The target is a DUF4352 domain-containing protein from Micrococcaceae.

Target sequence: MASTSSEGAGTSSGSYKVAAWALPISEAGDKLGTVKGDSFSVDIYQVATDVASKDSMFVDKDTKENLLKKGDPVVYLNYVVTNTSSAEIPLSHSLITPNAKYTDWKYLGGMPSDSSSDGYKKHGLSSSGVKLKEKDPFVLKPGESFNIAENFAYTAGKETEIKVTMTPQGADGDLDHDKKETAETTVTLK

Starting minibinder: MTKDERILEILSDLALAALASGFPAHETRKVKNIVFELEPISDELYKKADYRVDRIIRKHYAQ

In silico complex, binder last:
């Protein structure tokens, strides 16, 4: 039986139903916004700021300077992905692909990150999102969620484009590009 | 070797380097953004790049 209540307006929190293969979901930090695709949504949290533990692998092709140097400020975002459809979504090890770029970012590709697992663990996060020894496909059932985190160079107040691509795994184990979904939103870092 | 094949070889090398450096799977897949953001590119090259990098990631985690 459906019920409506005007007094129920304003409830801000919801519990996530964590997929069986997924690591626990962190709700730490400030929710910046939500990306909505046809079959999925992504809640975006700004969890922490820190400093890069080492240089990234990406350099400017002209100056040869590293695009993220050890000691540079980084921001940690957490993406909570939910299957909002009525169908199962089989995912590969890469799960989904978030790509964050400041709106004035001039380089091809996404913003570079610090790969250190200790940095993620320090903030209660994981960049992989799956439990140890689980193997693909990672089937995300209707209403289930998982989270993955990333970090990148931090500038407070920056307008940031978050583009998320989800390409599920096909029955043959290869990605099924016929079912690819891409969605995006713009958030402002605090 | 064609231009596209050279691009795919470079992406393979970058993906392997990212995995060796400890980058997680979704960060490793970002190496293909170089191709995906170039204009114009064919749907065929986009798919080949995506398949190639995903297979490298899967092989890495199968070990």
């Amino acid at each position: 039986m459906a019920s409506t209540s005007s007094e129920g307006a304003g409830t801000s929190s919801g519990s996530y139903k964590v997929a069986a293969w997924a690591l626990p979901i962190s709700e730490a930090g400030d929710k910046l916004g939500t990306v909505k695709g046809d079959s999925f949504s992504v809640d975006i949290y700004q969890v922490a700021t820190d400093v890069a533990s080492k240089d990234s692998m990406f350099v400017d092709k002209d100056t040869k300077e590293n695009l993220l140097k050890k000691g540079d400020p980084v921001v940690y975002l957490n993406y909570v992905v939910t299957n909002t459809s009525s169908a199962e979504i089989p995912l590969s090890h890469s799960l989904i692909t978030p790509n964050a770029k400041y709106t004035d970012w001039k380089y091809l590709g996404g913003m570079p990150s610090d790969s250190s697992s200790d940095g993620y663990k320090k903030h209660g996060l994981s960049s992989s999102g799956v439990k140890l020894k689980e193997k693909d496909p990672f089937v995300l059932k209707p209403g289930e969620s998982f989270n993955i985190a990333e970090n990148f160079a931090y500038t407070a107040g920056k307008e940031t484009e978050i583009k998320v691509t989800m390409t599920p795994q096909g029955a043959d184990g290869d990605l099924d590009h016929d079912k690819k979904e891409t969605a995006e939103t713009t958030v402002t870092l605090k | 070797m064609t231009k596209d094949e050279r691009i795919l070889e470079i992406l393979s090398d970058l993906a392997l380097a990212a995995l060796a450096s400890g980058f997680p799977a979704h960060e490793t897949r970002k190496v293909k953004n170089i191709v995906f953001e170039l204009e114009p590119i064919s749907d065929e090259l986009y798919k080949k790049a995506d398949y190639r990098v995903d297979r490298i990631i899967r092989k890495h985690y199968a070990q």

Every structure and every effect on binding here is a prediction from a computed model of the interface, not a measurement.

We begin with Y51R, in the binder's third helix, where the tyrosine rests against the target's D174, L175 and H177. Predicted binding is improved, and this design becomes the parent, the one we mutate next. The arginine stays against D174 and H177 and makes a hydrogen bond to the backbone of L175. That bond, and a positive charge beside an aspartate, probably account for the gain.

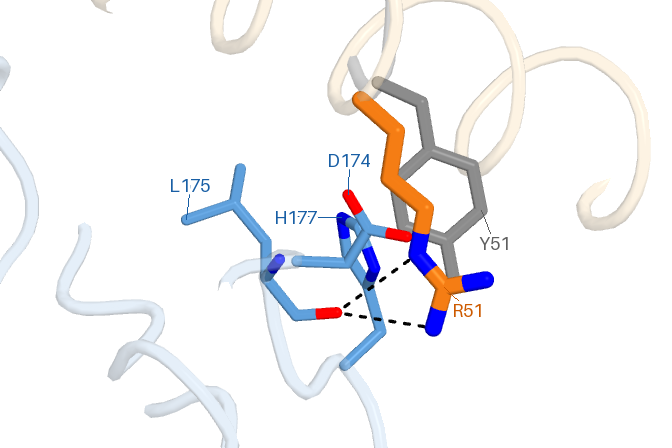
Y51R beside target residues D174, L175 and H177, with the old side chain in gray, the new one in orange and the target's residues in blue. In every panel, a dashed line is a polar contact in that particular model; the description keeps to bonds found in a majority of the models.

Next door is D50Y. The binder's aspartate lies against the target's L175 and H177 and hydrogen-bonds to the histidine. The mutation is expected to hurt badly, so we keep D50. The binder can no longer be placed with confidence, which leaves no new contacts to read. Plausibly the ring is too bulky here and cannot replace the bond to H177.

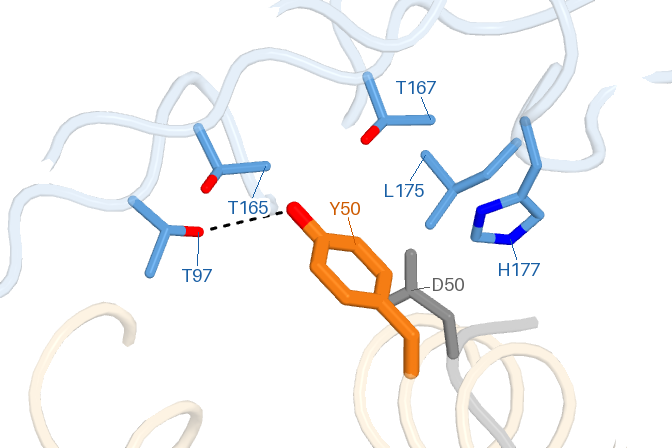
D50Y with target residues T97, T165, T167, L175 and H177.

Now to the second helix, with E27S+K30N. In the parent, E27 sits near the target's E150, negative beside negative, while K30 forms a salt bridge with E150 and touches N99. The pair is predicted to stabilize the complex, and we carry both forward. S27 has no lasting partner, and N30 hydrogen-bonds to the backbone of the target's P98. Relieved repulsion and the new bond may outweigh the lost salt bridge, though we cannot divide the credit.

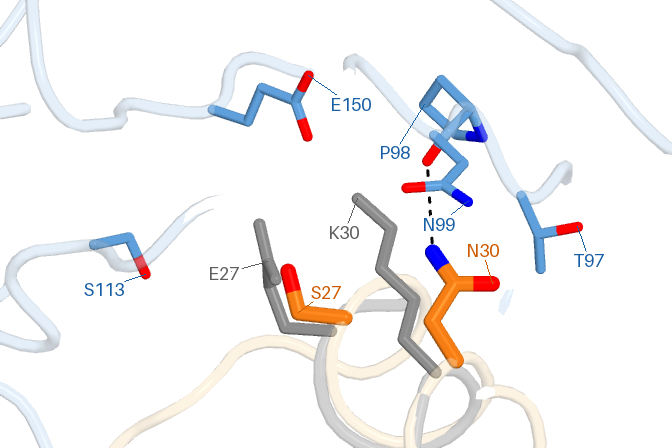
E27S+K30N with target residues T97, P98, N99, S113 and E150.

With D50M we return to the aspartate that touches the target's L175 and bonds to H177. Predicted binding is sharply reduced, and the parent stands. Again the model finds no reliable placement. A flexible side chain has now fared like a rigid ring, suggesting that this spot needs the short, polar group that accepts a hydrogen bond.

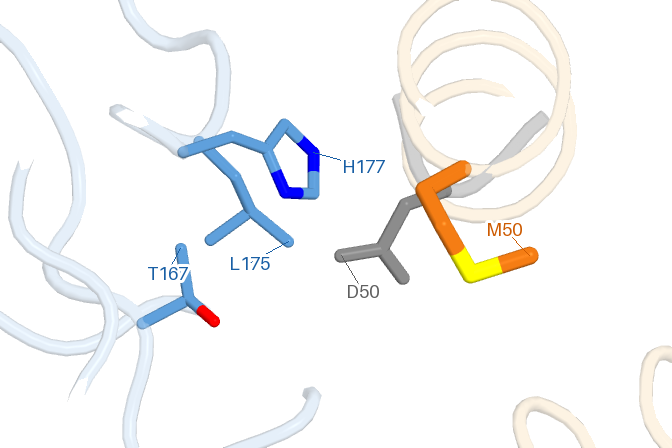
D50M with target residues T167, L175 and H177.

Then comes N33F, at a second-helix asparagine that only grazes the target's N99. Predicted binding is essentially unchanged, so the mutation is left behind. The ring reaches the target's L108 and G109, but the binder's L38 loses its hold on L108. We may simply be trading one nonpolar contact for another.

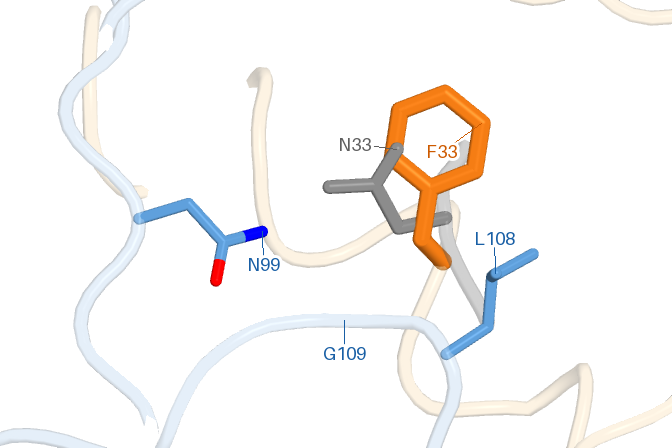
N33F with target residues N99, L108 and G109.

Consider N30D+E37N, both in the second helix. N30 bonds to the backbone of the target's P98, while E37 forms a salt bridge with K101, leans on L108 and bonds to the backbone of G109. Together the mutations are expected to hurt, and neither is kept. The binder settles differently: D30 bonds to the target's S113, and N37 keeps the G109 bond and touches the target's F58, but has no salt bridge. Losing either the K101 pairing or the P98 bond could be responsible.

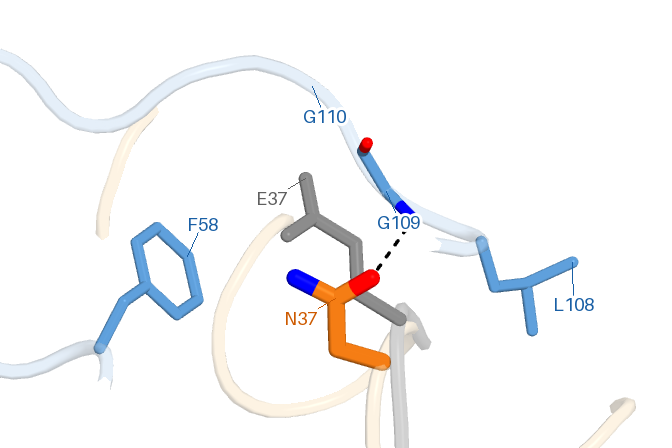
E37N with target residues F58, L108, G109 and G110, the old binder overlaid on the new pose.

K47A shortens a third-helix lysine that lies against the target's H177. It is expected to make little difference, and the parent stays. Alanine still touches H177, so the lysine's long, charged end appears to contribute little.

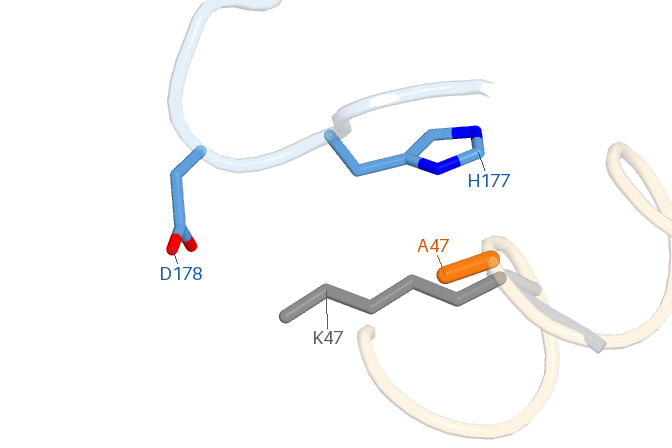
K47A with target residues H177 and D178.

In F23L+D50Y, we change a loop phenylalanine touching the target's M57 and S115, along with the aspartate bonded to H177. This is predicted to destabilize the complex severely, and we drop it. No trustworthy arrangement emerges. Since D50Y did much the same alone, we learn little about leucine at position 23.

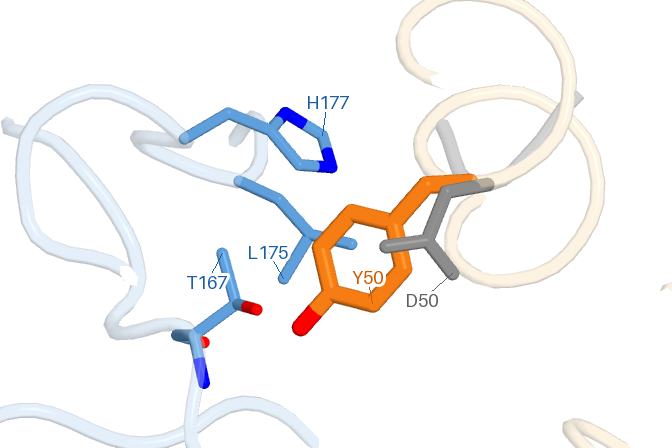
D50Y with target residues T167, L175 and H177, the variant overlaid on the earlier design's pose.

R58E reverses a charge late in the binder's third helix. The arginine touches the target's D136, bonds to the backbone of G173 and forms a salt bridge with D174. Predicted binding falls steeply, so R58 remains. The glutamate makes neither the bond nor the bridge, and it puts a negative charge near D136. This acidic patch seems to call for a positive hydrogen-bond donor.

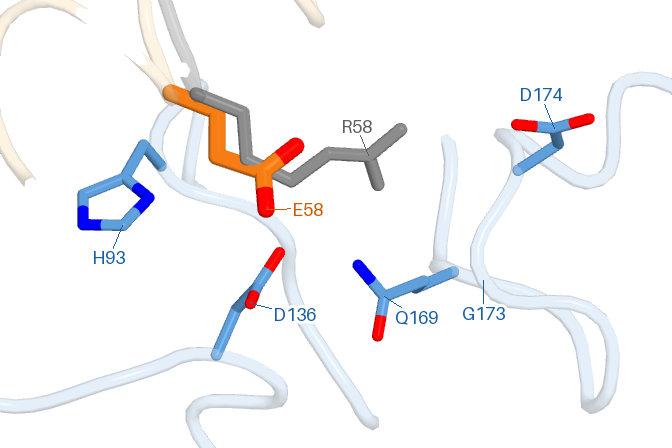
R58E with target residues H93, D136, Q169, G173 and D174.

N33K revisits the asparagine that brushes the target's N99. This mutation is expected to help, and it gives us a new parent. The lysine lies along N99 and forms a salt bridge with E150. The binder also repositions, its F23 leaving the target's M57 for S116, S117 and Y120. Since phenylalanine at 33 brought no gain, charge pairing looks more useful than bulk, although the rearrangement may contribute too.

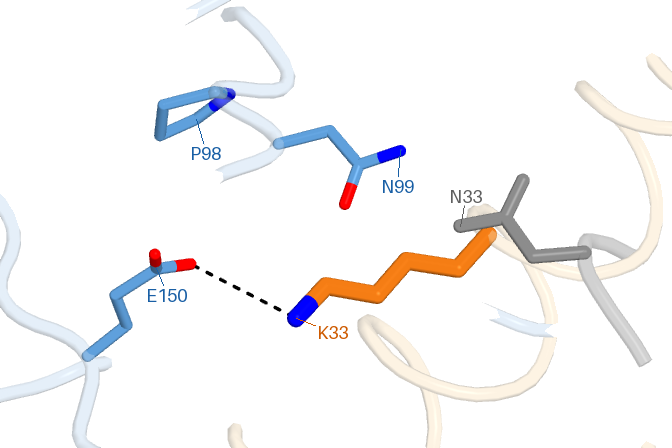
N33K with target residues P98, N99 and E150, the old binder overlaid on the new pose.

Back in the third helix, we have D54T+Y61T. D54 hydrogen-bonds to the target's S92 and S94 and touches L175, while Y61 rests on H93. The predicted cost to binding is large, and both mutations are discarded. The model cannot settle on where the binder sits. Threonine may be a poor substitute for the carboxylate, the ring or both, and its branching is also unfavorable in a helix.

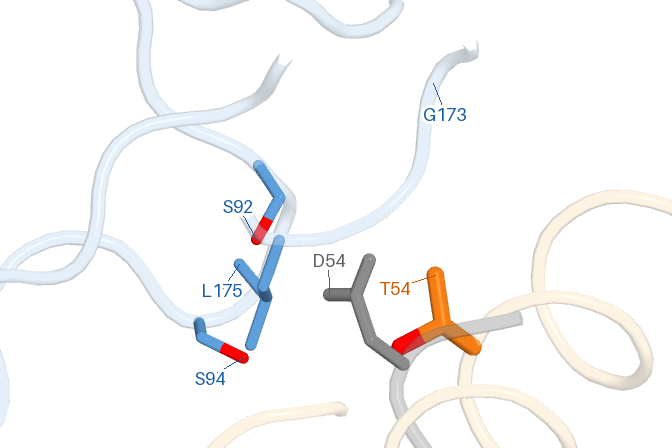
D54T with target residues S92, S94, G173 and L175.

F36E replaces a second-helix ring that lies over the target's T97 and T165. The complex is predicted to be more stable, and E36 joins the parent. The glutamate hydrogen-bonds to T165, and elsewhere the binder's H26 gains bonds to the target's Y120 and S127. Threonines offer hydroxyl groups, so this stretch of strand probably suits a polar partner better than an aromatic one.

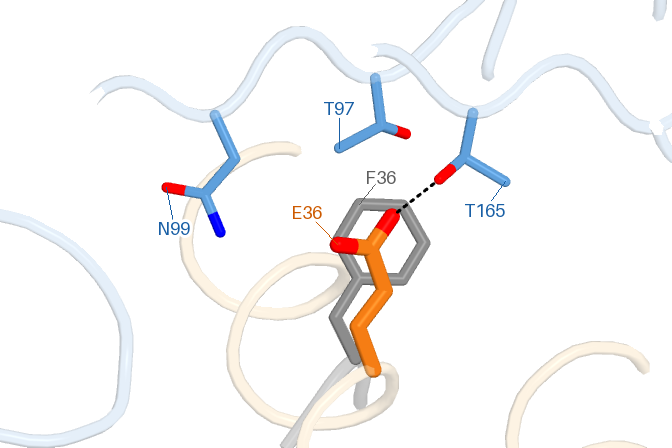
F36E with target residues T97, N99 and T165.

Now take K32L+E37L. K32 touches the target's S94, and E37 holds K101 by a salt bridge, bonds to the backbone of G109 and contacts L108. Predicted binding is greatly reduced, so we retain the parent. L32 finds no consistent partner, L37 keeps only L108, and the binder moves, taking F23 away from the target's S116, S117 and Y120. Both replacements of E37 have removed the K101 bridge, which makes that loss a suspect, but each came with another mutation.

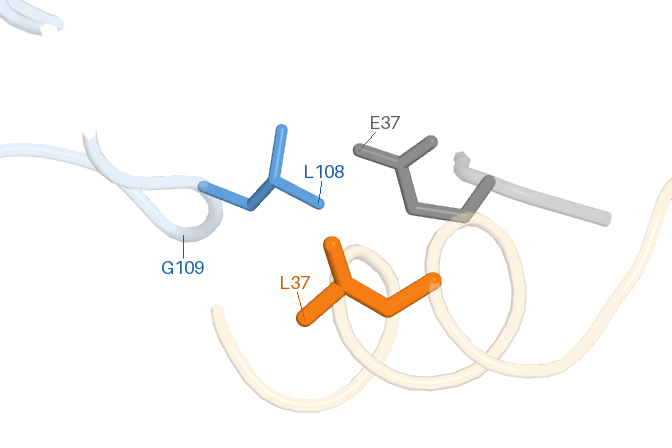
E37L with target residues L108 and G109, the old binder overlaid on the new pose.

R29T+I57K changes both helices that face the target. The binder's R29 hydrogen-bonds to the target's S127, lies against I148 and forms a salt bridge with E150, whereas its I57 only skims H93 and S94. The pair is expected to hurt a great deal and is set aside. T29 hardly reaches the target's P98 and E150, while K57 now rests on H93. Loss of the arginine's network is the likelier cause, though it is not tested alone.

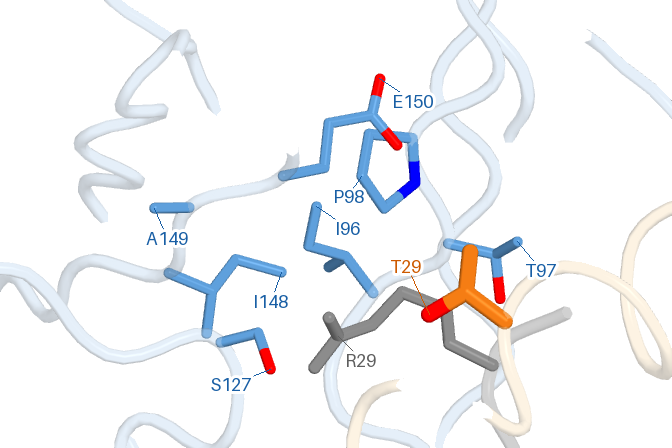
R29T with target residues I96, T97, P98, S127, I148, A149 and E150.

K32I+K33H alters neighboring lysines, the first touching the target's S94, the second lying along N99 and paired with E150. This design is predicted to destabilize the complex markedly, and the lysines stay. I32 makes no persistent contact, H33 just grazes N99, and F23 slips back to the target's M57 as the binder moves. Histidine is shorter and mostly neutral, so losing the E150 bridge fits what we have seen at 33. Still, both nonpolar replacements of K32 have appeared in designs that fare poorly, so it may share the blame.

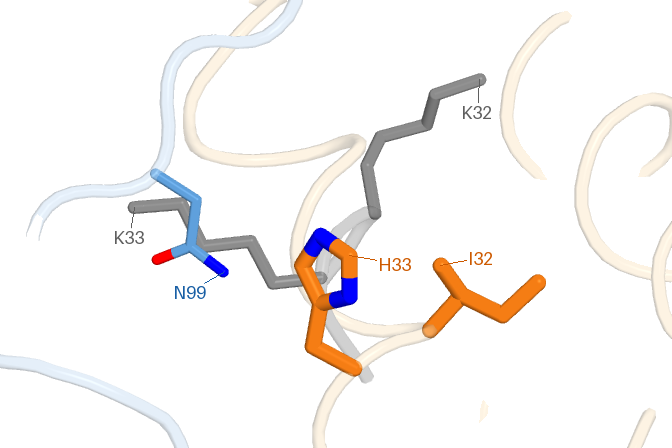
K32I+K33H with target residue N99, the old binder overlaid on the new pose.

E39K+R55S changes two residues that form salt bridges, E39 with the target's K180 and R55 with D174. Predicted binding holds about level, and the parent is retained. K39 now sits near the similarly charged K180, and S55 has no regular partner. The contacts do not explain why this costs so little, but neither bridge appears essential.

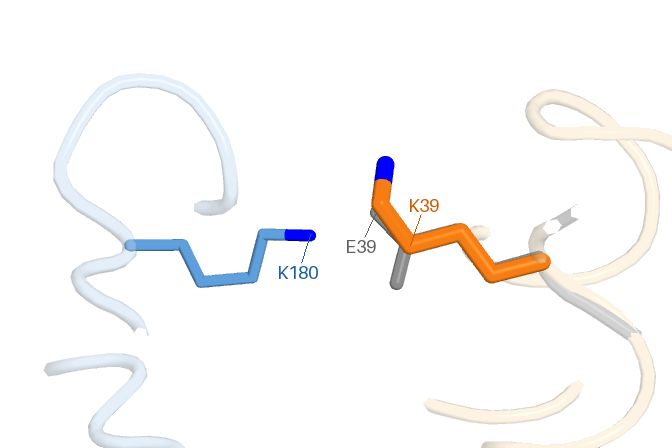
E39K with target residue K180.

The best design overall is therefore the one that gained F36E. It carries E27S+K30N+N33K+F36E+Y51R, its modelled interface is confident, and its predicted binding is far better than that of the start.

Final sequence: MTKDERILEILSDLALAALASGFPAHSTRNVKKIVEELEPISDELYKKADRRVDRIIRKHYAQ

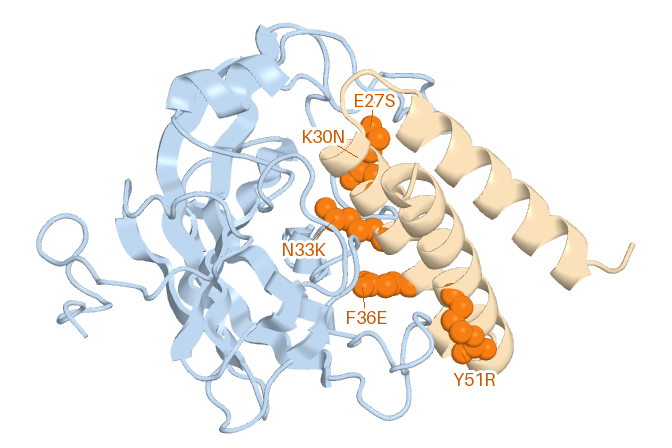
The whole final complex, with the target in pale blue, the binder in pale orange and the side chains that differ from the start as orange spheres.

So what does this target want? The predictions favor a largely polar face with well-placed charges. On the binder's third helix, the clearest preferences are aspartate at 50, bonded to the target's H177, and arginine at 58, facing D136 and the G173 backbone. Arginine is also favored over tyrosine at 51, beside the target's D174. On the second helix, they favor lysine at 33 to pair with the target's E150, and glutamate at 36 to bond with T165.

Evidence from paired mutations is less certain. It supports the binder's S27 and N30 together, a long, positive R29 reaching the target's S127 and E150, and an acidic E37 opposite K101. It also argues for keeping the binder's K32 and D54 by the target's S94, and the Y61 ring on H93. The binder's F23 and H26 sit against the target's S115 and Y120 in the final model, but neither was tested alone. Binder positions 39, 47 and 55 look more forgiving.

The predictions disfavor bulky or nonpolar side chains at 50, a negative charge at 58, and designs that give up the salt bridges at 29, 33 or 37. Wherever a larger nonpolar side chain was tried, it brought no predicted gain.